A glycine in a surface loop marks this site on a SnoaL-like domain-containing protein from Mycobacteriales. With no side chain in the way, its backbone is open to a strand of the 63-residue minibinder. No binding measurements enter this account; every structure and every effect is predicted.

Target: MSRVEDRLAIADLLTGWLHRDNGQWDELAALFHEDATISVTWFSGAARDFVAASRDHGAGNARNKHLIASPYVTFHGDRALAETNIMIVADSPEARLGCVSHARFFDRISRRDGVWRIEQRNAIYDIAAFTYPDGPVDVDPEALARHPREYAAFAYFLELTGSAVVVVQPTRGSDQEAAIKTTGHEWLRA

Starting binder: GKLKIYFNVPSDATPAERKKAAKVQKLVAKRWLKSGLISEADYQSLLDLIDEKDGRNVKKVIN

Predicted complex (target, then binder):
Amino acid sequence: MSRVEDRLAIADLLTGWLHRDNGQWDELAALFHEDATISVTWFSGAARDFVAASRDHGAGNARNKHLIASPYVTFHGDRALAETNIMIVADSPEARLGCVSHARFFDRISRRDGVWRIEQRNAIYDIAAFTYPDGPVDVDPEALARHPREYAAFAYFLELTGSAVVVVQPTRGSDQEAAIKTTGHEWLRA
Amino acid sequence: GKLKIYFNVPSDATPAERKKAAKVQKLVAKRWLKSGLISEADYQSLLDLIDEKDGRNVKKVIN
């Protein structure tokens, strides 16, 4: 049945990822419960540490943009799962190279003291491609081959900016995606 | 300009996962050397730091 106010609150959490794009660190931190975790390409750990790392390493970088789709939300009591299509758009003027990554956030969300916030965010990667704002540039095929096709272009791009994907990430149809979803549904009903 | 290096490894990574992470960090560092983003001296300094961190987080700024 309809949970209109709850769905609106959760939609605001998800669209709030723009706070990272805009360098609004207090607002970004507020999307998460104090003990929340996040796992994305370049970071896995406490959400508060993710916010600090984002601030320190090019936080508010105008070269990154996230487009967030409407989530598919499943409720159980004060818990929810949200699966949301996202598009990550990035550009490096120094490298003359950009990237588009299509991924999903799979989020555990809960209401504590009347407030919905994220408990756990996992990104799952579907498709990535380079963009060429200044015309095509050569890429190193050996570097691309180190990563699954679903995020290879994005991982390659991240390496040009001083970061890296050092842990294999969940991809569409992978055992990692299945585990994220299975444990998420167990958490939802616990 | 500067290259701000940040490699994050999960705090609960297993010894096997830390070993794989360190290997990837070294491969990325080698790519930076080959592409001219870092000097041979900075490359060696980075390798020493990666070994010191033993598959944990690495944070460094290189000019």

That glycine is the target's Gly162, and it forms a backbone hydrogen bond with the binder's Tyr6. Beside this strand, the binder's first helix runs from the target's Val166 toward Glu159 and Tyr156. Each variant is compared with the parent, the best design so far, whose sequence is kept unless a variant beats it. Edited residues always belong to the binder, and the residues they touch belong to the target.

Does predicted binding get worse or better with alanine in place of Val9 and phenylalanine in place of Leu27? Val9, in a loop, grazes Val166, while helical Leu27 rests against Arg146.

Result: Much worse, most likely. The variant has no reliable placement on the target. A rigid ring may fit poorly beside Arg146, but the smaller residue at 9 could also be responsible.

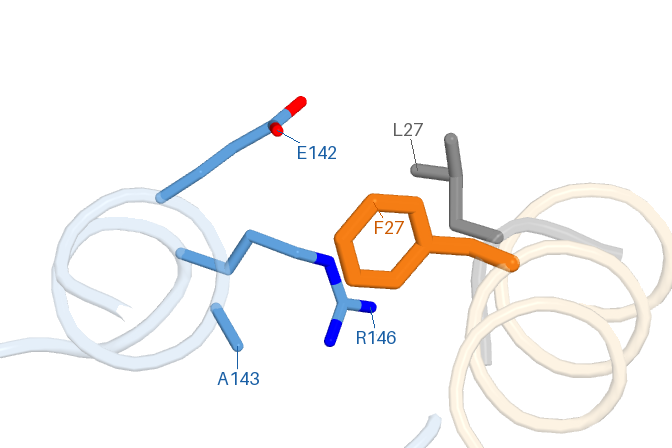
Phenylalanine in place of Leu27 near the target's Glu142, Ala143 and Arg146, with the old side chain gray, the new one orange and target residues blue. Throughout, dashed lines are the polar contacts of just the one model drawn; the text goes by what most predictions agree on, which may be fewer bonds.

Is leucine in place of both Phe7 and Pro10 enhancing, neutral or detrimental for predicted affinity? Phe7, on the first strand, lies against Ser163 and Ala164, and Pro10, in the following loop, meets Ser44.

Result: Detrimental. Again the bound arrangement is uncertain. Losing a flat aromatic surface and proline's backbone restraint together may loosen this segment.

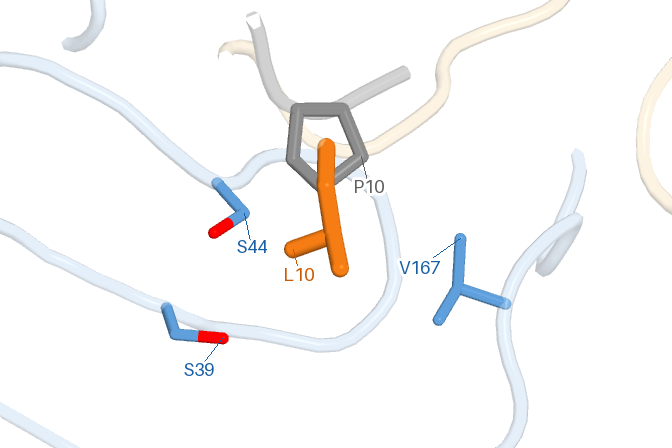
Leucine in place of Pro10, overlaid on the parent's pose, with the target's Ser39, Ser44 and Val167.

Could methionine in place of Leu3 and tryptophan in place of Arg31 boost predicted binding? Leu3, on the first strand, contacts Gly162. Helical Arg31 lies against Ala143 and Tyr156 and forms a salt bridge with Glu159.

Result: Yes, binding likely rises greatly, and both edits enter the parent. Met3 only skims Asn61, Leu160 and Gly162. Trp31 hydrogen-bonds to Asp140 and spreads across Ala143, Tyr156, Glu159 and Leu160. Covering this largely nonpolar patch plausibly outweighs the lost salt bridge, though neither edit is tested alone.

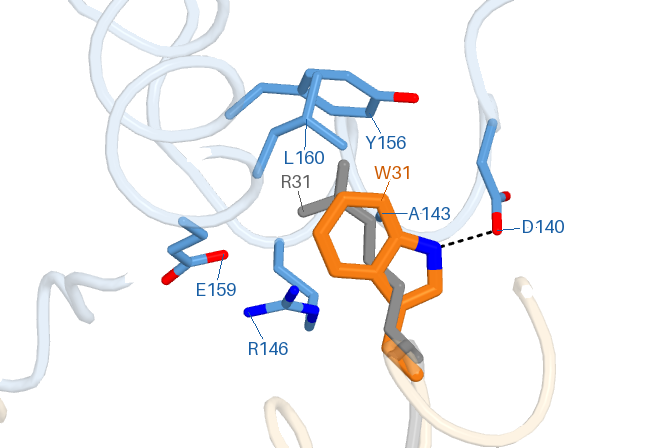
Tryptophan in place of Arg31 among the target's Asp140, Ala143, Arg146, Tyr156, Glu159 and Leu160.

Does leucine in place of both Met3 and Trp31 disrupt the modelled association? Met3 sits loosely near Gly162, and Trp31 covers the Tyr156 patch while bonding to Asp140.

Result: Yes, severely. Leu3 makes only light contact. Leu31 still reaches Ala143, Tyr156 and Leu160, but loses the hydrogen bond and the contact with Glu159. A salt bridge from the binder's Lys34 to Asp140 appears, yet evidently cannot compensate.

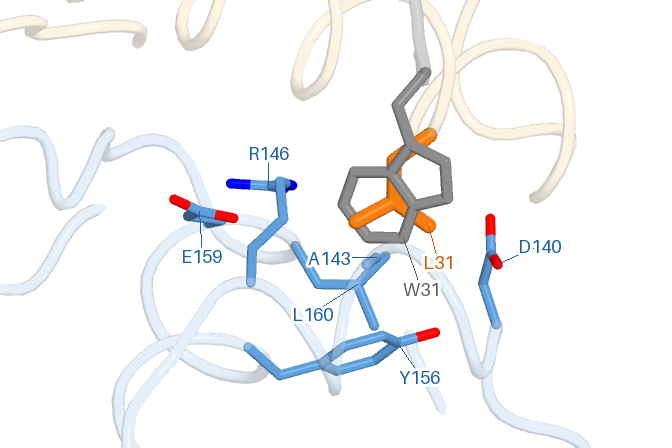
Leucine in place of Trp31 beside the target's Asp140, Ala143, Tyr156 and Leu160.

Is binding expected to get worse or better with threonine in place of Lys4 and leucine in place of Trp31? Lys4, on the first strand, brushes the stretch from Asp56 to Asn61, along with Thr161 and Gly162. Trp31 occupies the Tyr156 patch.

Result: Much worse, most likely. Thr4 hydrogen-bonds to Asn61 through its backbone, but the binder's Tyr6, Phe7 and Asn8 all lose contacts. The edit shared with the previous variant suggests that leucine at 31 is costly in this parent, where its neighbor is Trp32.

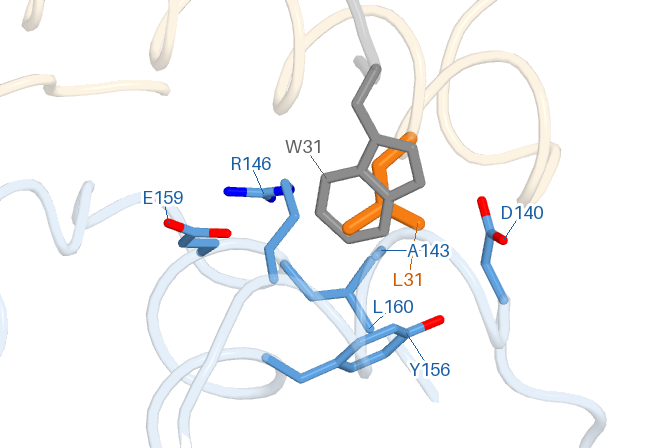
Leucine in place of Trp31, with the target's Asp140, Tyr156, Glu159 and Leu160.

How would you classify leucine in place of both Met3 and Trp32 for predicted affinity: enhancing, neutral or detrimental? Met3 is lightly engaged, while helical Trp32 hydrogen-bonds to the backbone of Glu159 and leans on Gly162.

Result: Roughly neutral, so the parent stays. Leu3 meets Thr161, and Leu32 and the binder's Leu37 both settle against Leu160. This nonpolar contact may offset the lost hydrogen bond.

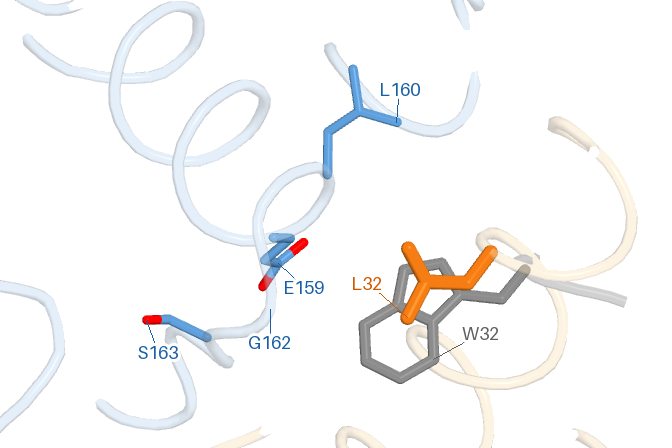
Leucine in place of Trp32 near the target's Glu159, Leu160, Gly162 and Ser163.

Could histidine in place of Lys2 and leucine in place of Trp32 raise predicted affinity? Lys2, near the chain's start, just reaches Asn61, and Trp32 engages Glu159 and Gly162.

Result: No, it likely falls steeply, and no dependable bound arrangement emerges. Leu32 was tolerated alongside Leu3, so the combination may matter, but the contacts offer no explanation.

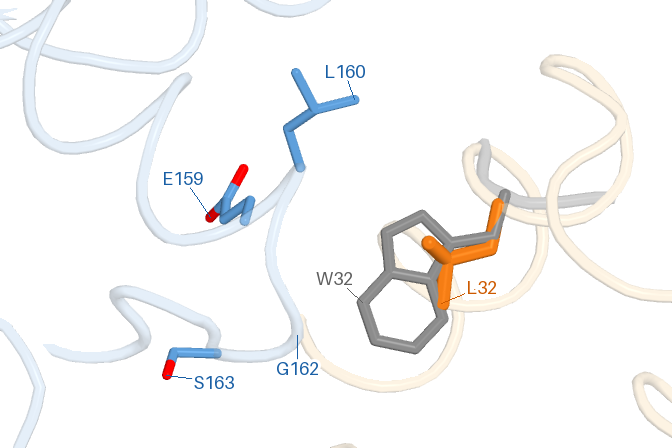
Leucine in place of Trp32, superimposed on the parent's pose, with the target's Glu159, Leu160 and Gly162.

Do alanine in place of Val28 and arginine in place of Lys59 disrupt the predicted association? Helical Val28 presses on Glu159. Lys59, on the second strand, lies along His57 and forms a salt bridge with Asp56.

Result: Yes, severely. Ala28 only grazes Arg146 and Ala164, and Arg59 finds no lasting partner despite keeping the positive charge. Thinner packing under the helix and the lost lysine contacts could both contribute.

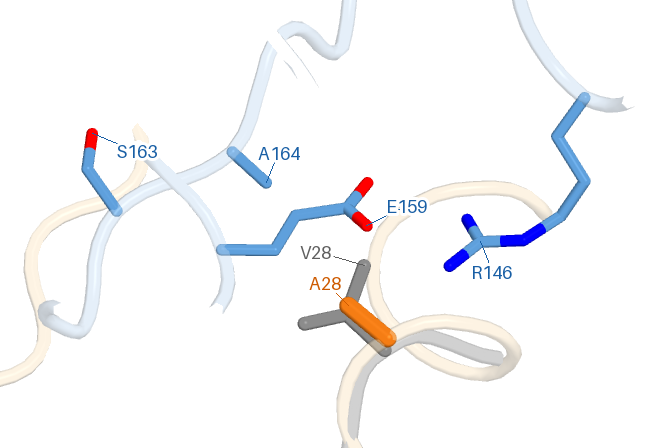
Alanine in place of Val28 near the target's Arg146, Glu159, Ser163 and Ala164.

Does modelled binding worsen or improve with arginine in place of Lys2 and methionine in place of Ala21? Lys2 skims Asn61, and Ala21, early in the helix, sits against Val166.

Result: It most likely worsens. Arg2 remains peripheral, while Met21 reaches both Val166 and Val167. The added contact does not explain the decline; perhaps a long, flexible side chain suits this close approach less well than alanine.

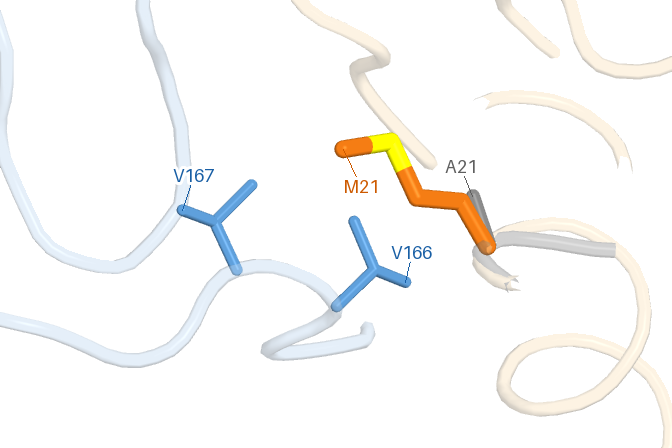
Methionine in place of Ala21 beside the target's Val166 and Val167.

Are alanine in place of Ile5 and tyrosine in place of Lys59 enhancing, neutral or detrimental for computed affinity? Ile5, on the first strand, lightly touches His57 and Gly162, and Lys59 engages Asp56 and His57.

Result: Detrimental. Ala5 just reaches Gly162, Tyr59 only brushes Phe43, and the binder's Tyr6 loses contact with Phe43 and Ala53. Alanine favors strands less than isoleucine does, so weaker support for Tyr6 may add to the loss at 59.

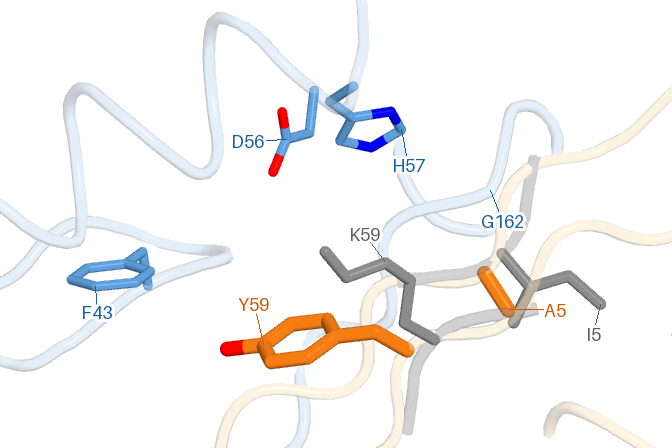
Tyrosine in place of Lys59 and alanine in place of Ile5, with the target's Phe43, Asp56, His57 and Gly162.

Could arginine in place of Lys4 and methionine in place of Leu37 boost expected binding? Lys4 hovers near Asp56, His57 and Asn61, and Leu37, in the loop after the helix, grazes Leu160.

Result: No, binding likely stays about level, and neither edit is kept. Arg4 remains loosely engaged, while Met37 fits more closely against Leu160. Both edits preserve the side chain's general character, which may explain the tolerance.

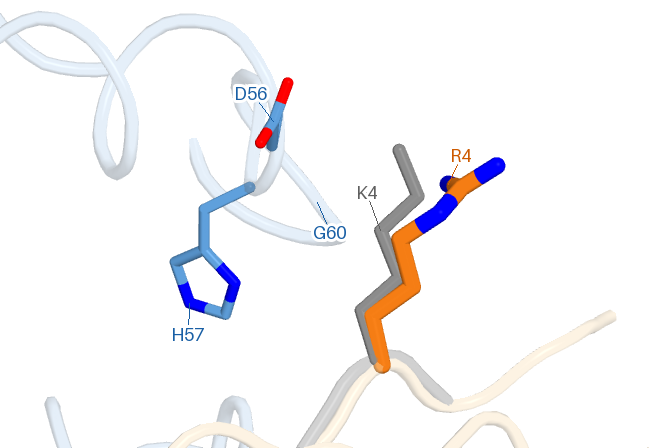
Arginine in place of Lys4 near the target's Asp56, His57 and Gly60.

Do valine in place of Leu37 and threonine in place of Lys59 disrupt the modelled association? Leu37 just reaches Leu160, and Lys59 spans Asp56 and His57.

Result: Yes, severely. Val37 has no persistent contact, and Thr59 merely brushes His57. Both shorter, branched side chains probably lack the necessary reach.

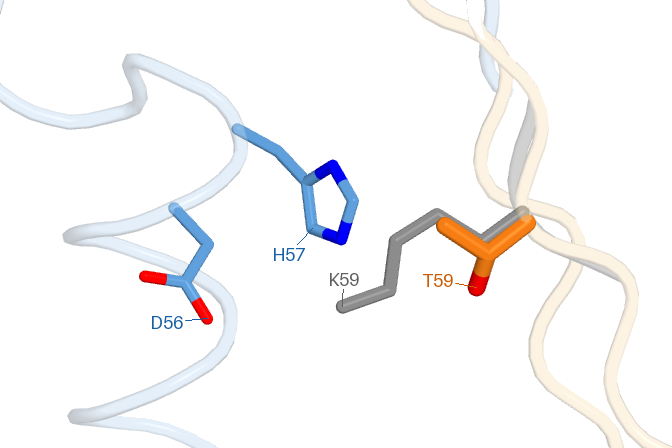
Threonine in place of Lys59 beside the target's Asp56 and His57.

Does predicted binding get worse or better with leucine in place of both Trp31 and Trp32? Trp31 covers the Tyr156 patch and bonds to Asp140, while Trp32 bonds to the Glu159 backbone and contacts Gly162.

Result: Much better, most likely, and this variant becomes the parent. Leu31 lies against Ala143, Tyr156 and Leu160, and Leu32 joins it on Leu160. The binder's Phe7 gains contact with Gly162, Leu27 with Arg146 and Val28 with Ala164, although Lys59 loses its salt bridge.

Neither leucine improved earlier variants, where each came with other edits. Removing both bulky rings together may let the helix seat more closely.

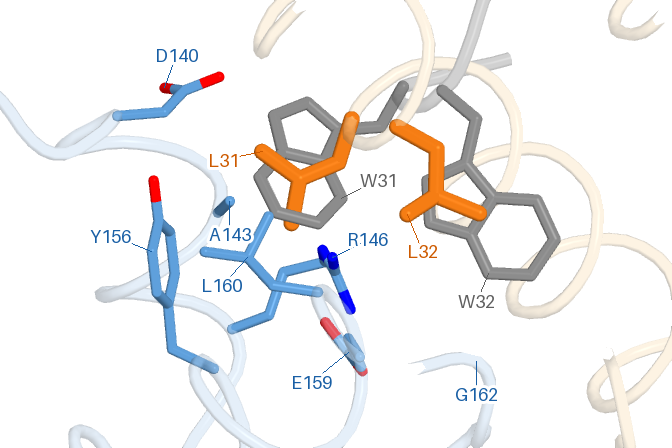
Leucines in place of Trp31 and Trp32, with the target's Asp140, Ala143, Tyr156, Glu159, Leu160 and Gly162.

For predicted affinity, are histidine in place of Lys2 and methionine in place of Leu37 enhancing, neutral or detrimental? Lys2 still skims Asn61, while Leu37 now nestles against Glu94, Ala95 and Leu160.

Result: Roughly neutral, and the parent is retained. His2 stays peripheral and Met37 keeps the same partners, though the binder's Leu31 loses touch with Leu160. Methionine again seems a workable substitute, and histidine at 2 is not invariably harmful.

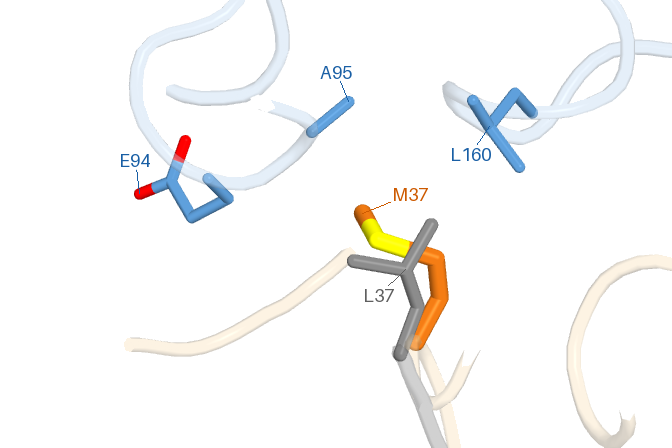
Methionine in place of Leu37 among the target's Glu94, Ala95 and Leu160.

Could leucine in place of both Phe7 and Lys34 strengthen predicted binding? Phe7 lies across Gly162, Ser163 and Ala164, and helical Lys34 forms a salt bridge with Asp140.

Result: No, it likely weakens sharply. Leu7 no longer reaches Gly162, Leu34 has no stable partner, and the binder's Lys59 slips off His57. Leucine cannot pair with an acid and probably covers the loop less well than a ring, so either edit could be costly.

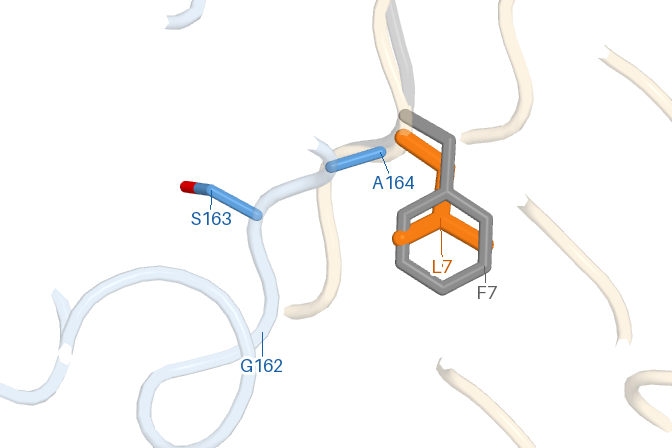
Leucine in place of Phe7 against the target's Gly162, Ser163 and Ala164.

Do serine in place of Pro10 and phenylalanine in place of Lys59 disrupt the computed association? Pro10 contacts Ser44 and Val167, and Lys59 lies along His57.

Result: Yes, severely. Neither new side chain keeps a steady contact, and the binder's Phe7 loses Gly162. Proline may both shape the loop and fill the space beside Val167, while lysine's flexible chain may suit His57 better than a rigid ring.

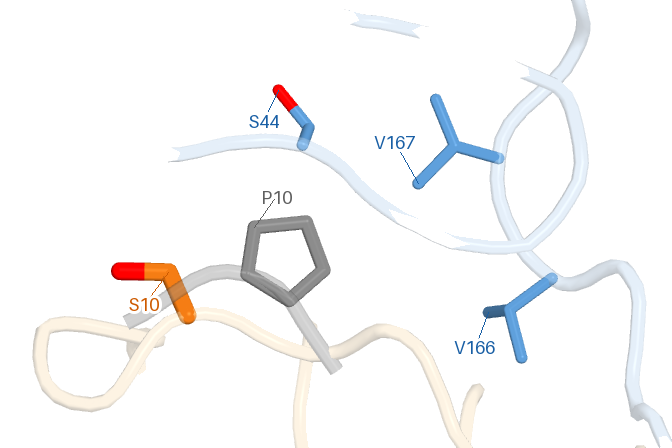
Serine in place of Pro10 near the target's Ser44, Val166 and Val167.

The best design overall carries methionine in place of Leu3 and leucines in place of Arg31 and Trp32. It is predicted to bind far better than the start, and its interface is modelled with confidence.

Final binder: GKMKIYFNVPSDATPAERKKAAKVQKLVAKLLLKSGLISEADYQSLLDLIDEKDGRNVKKVIN

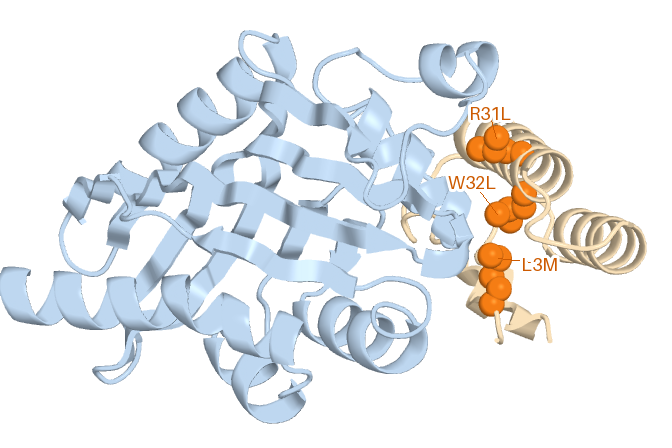
The whole final complex, with the target pale blue, the binder pale orange and side chains that differ from the start as orange spheres.

The predictions favor a binder strand anchored to the target's Gly162, with Tyr6 against Trp42, Ala53 and His57, aromatic Phe7 over the target's loop, and Pro10 just beyond. Tyr6 is never edited, so its role rests on contacts alone.

Along the binder's helix, they favor compact nonpolar side chains: Ala21 and Val24 at the target's Val166, Leu27 at Arg146, Val28 at Glu159 and Ala164, and above all Leu31 and Leu32 together around Leu160. At the edges, they favor Lys34 facing the target's Asp140, leucine or methionine at 37, and Lys59 along His57.

The predictions disfavor leucine at 31 while tryptophan remains at 32. Variants that shorten Val28 or Leu37, enlarge Ala21 or Leu27, or replace Phe7, Pro10 or Lys59 also fare worse, though each carries a second edit that may share the blame.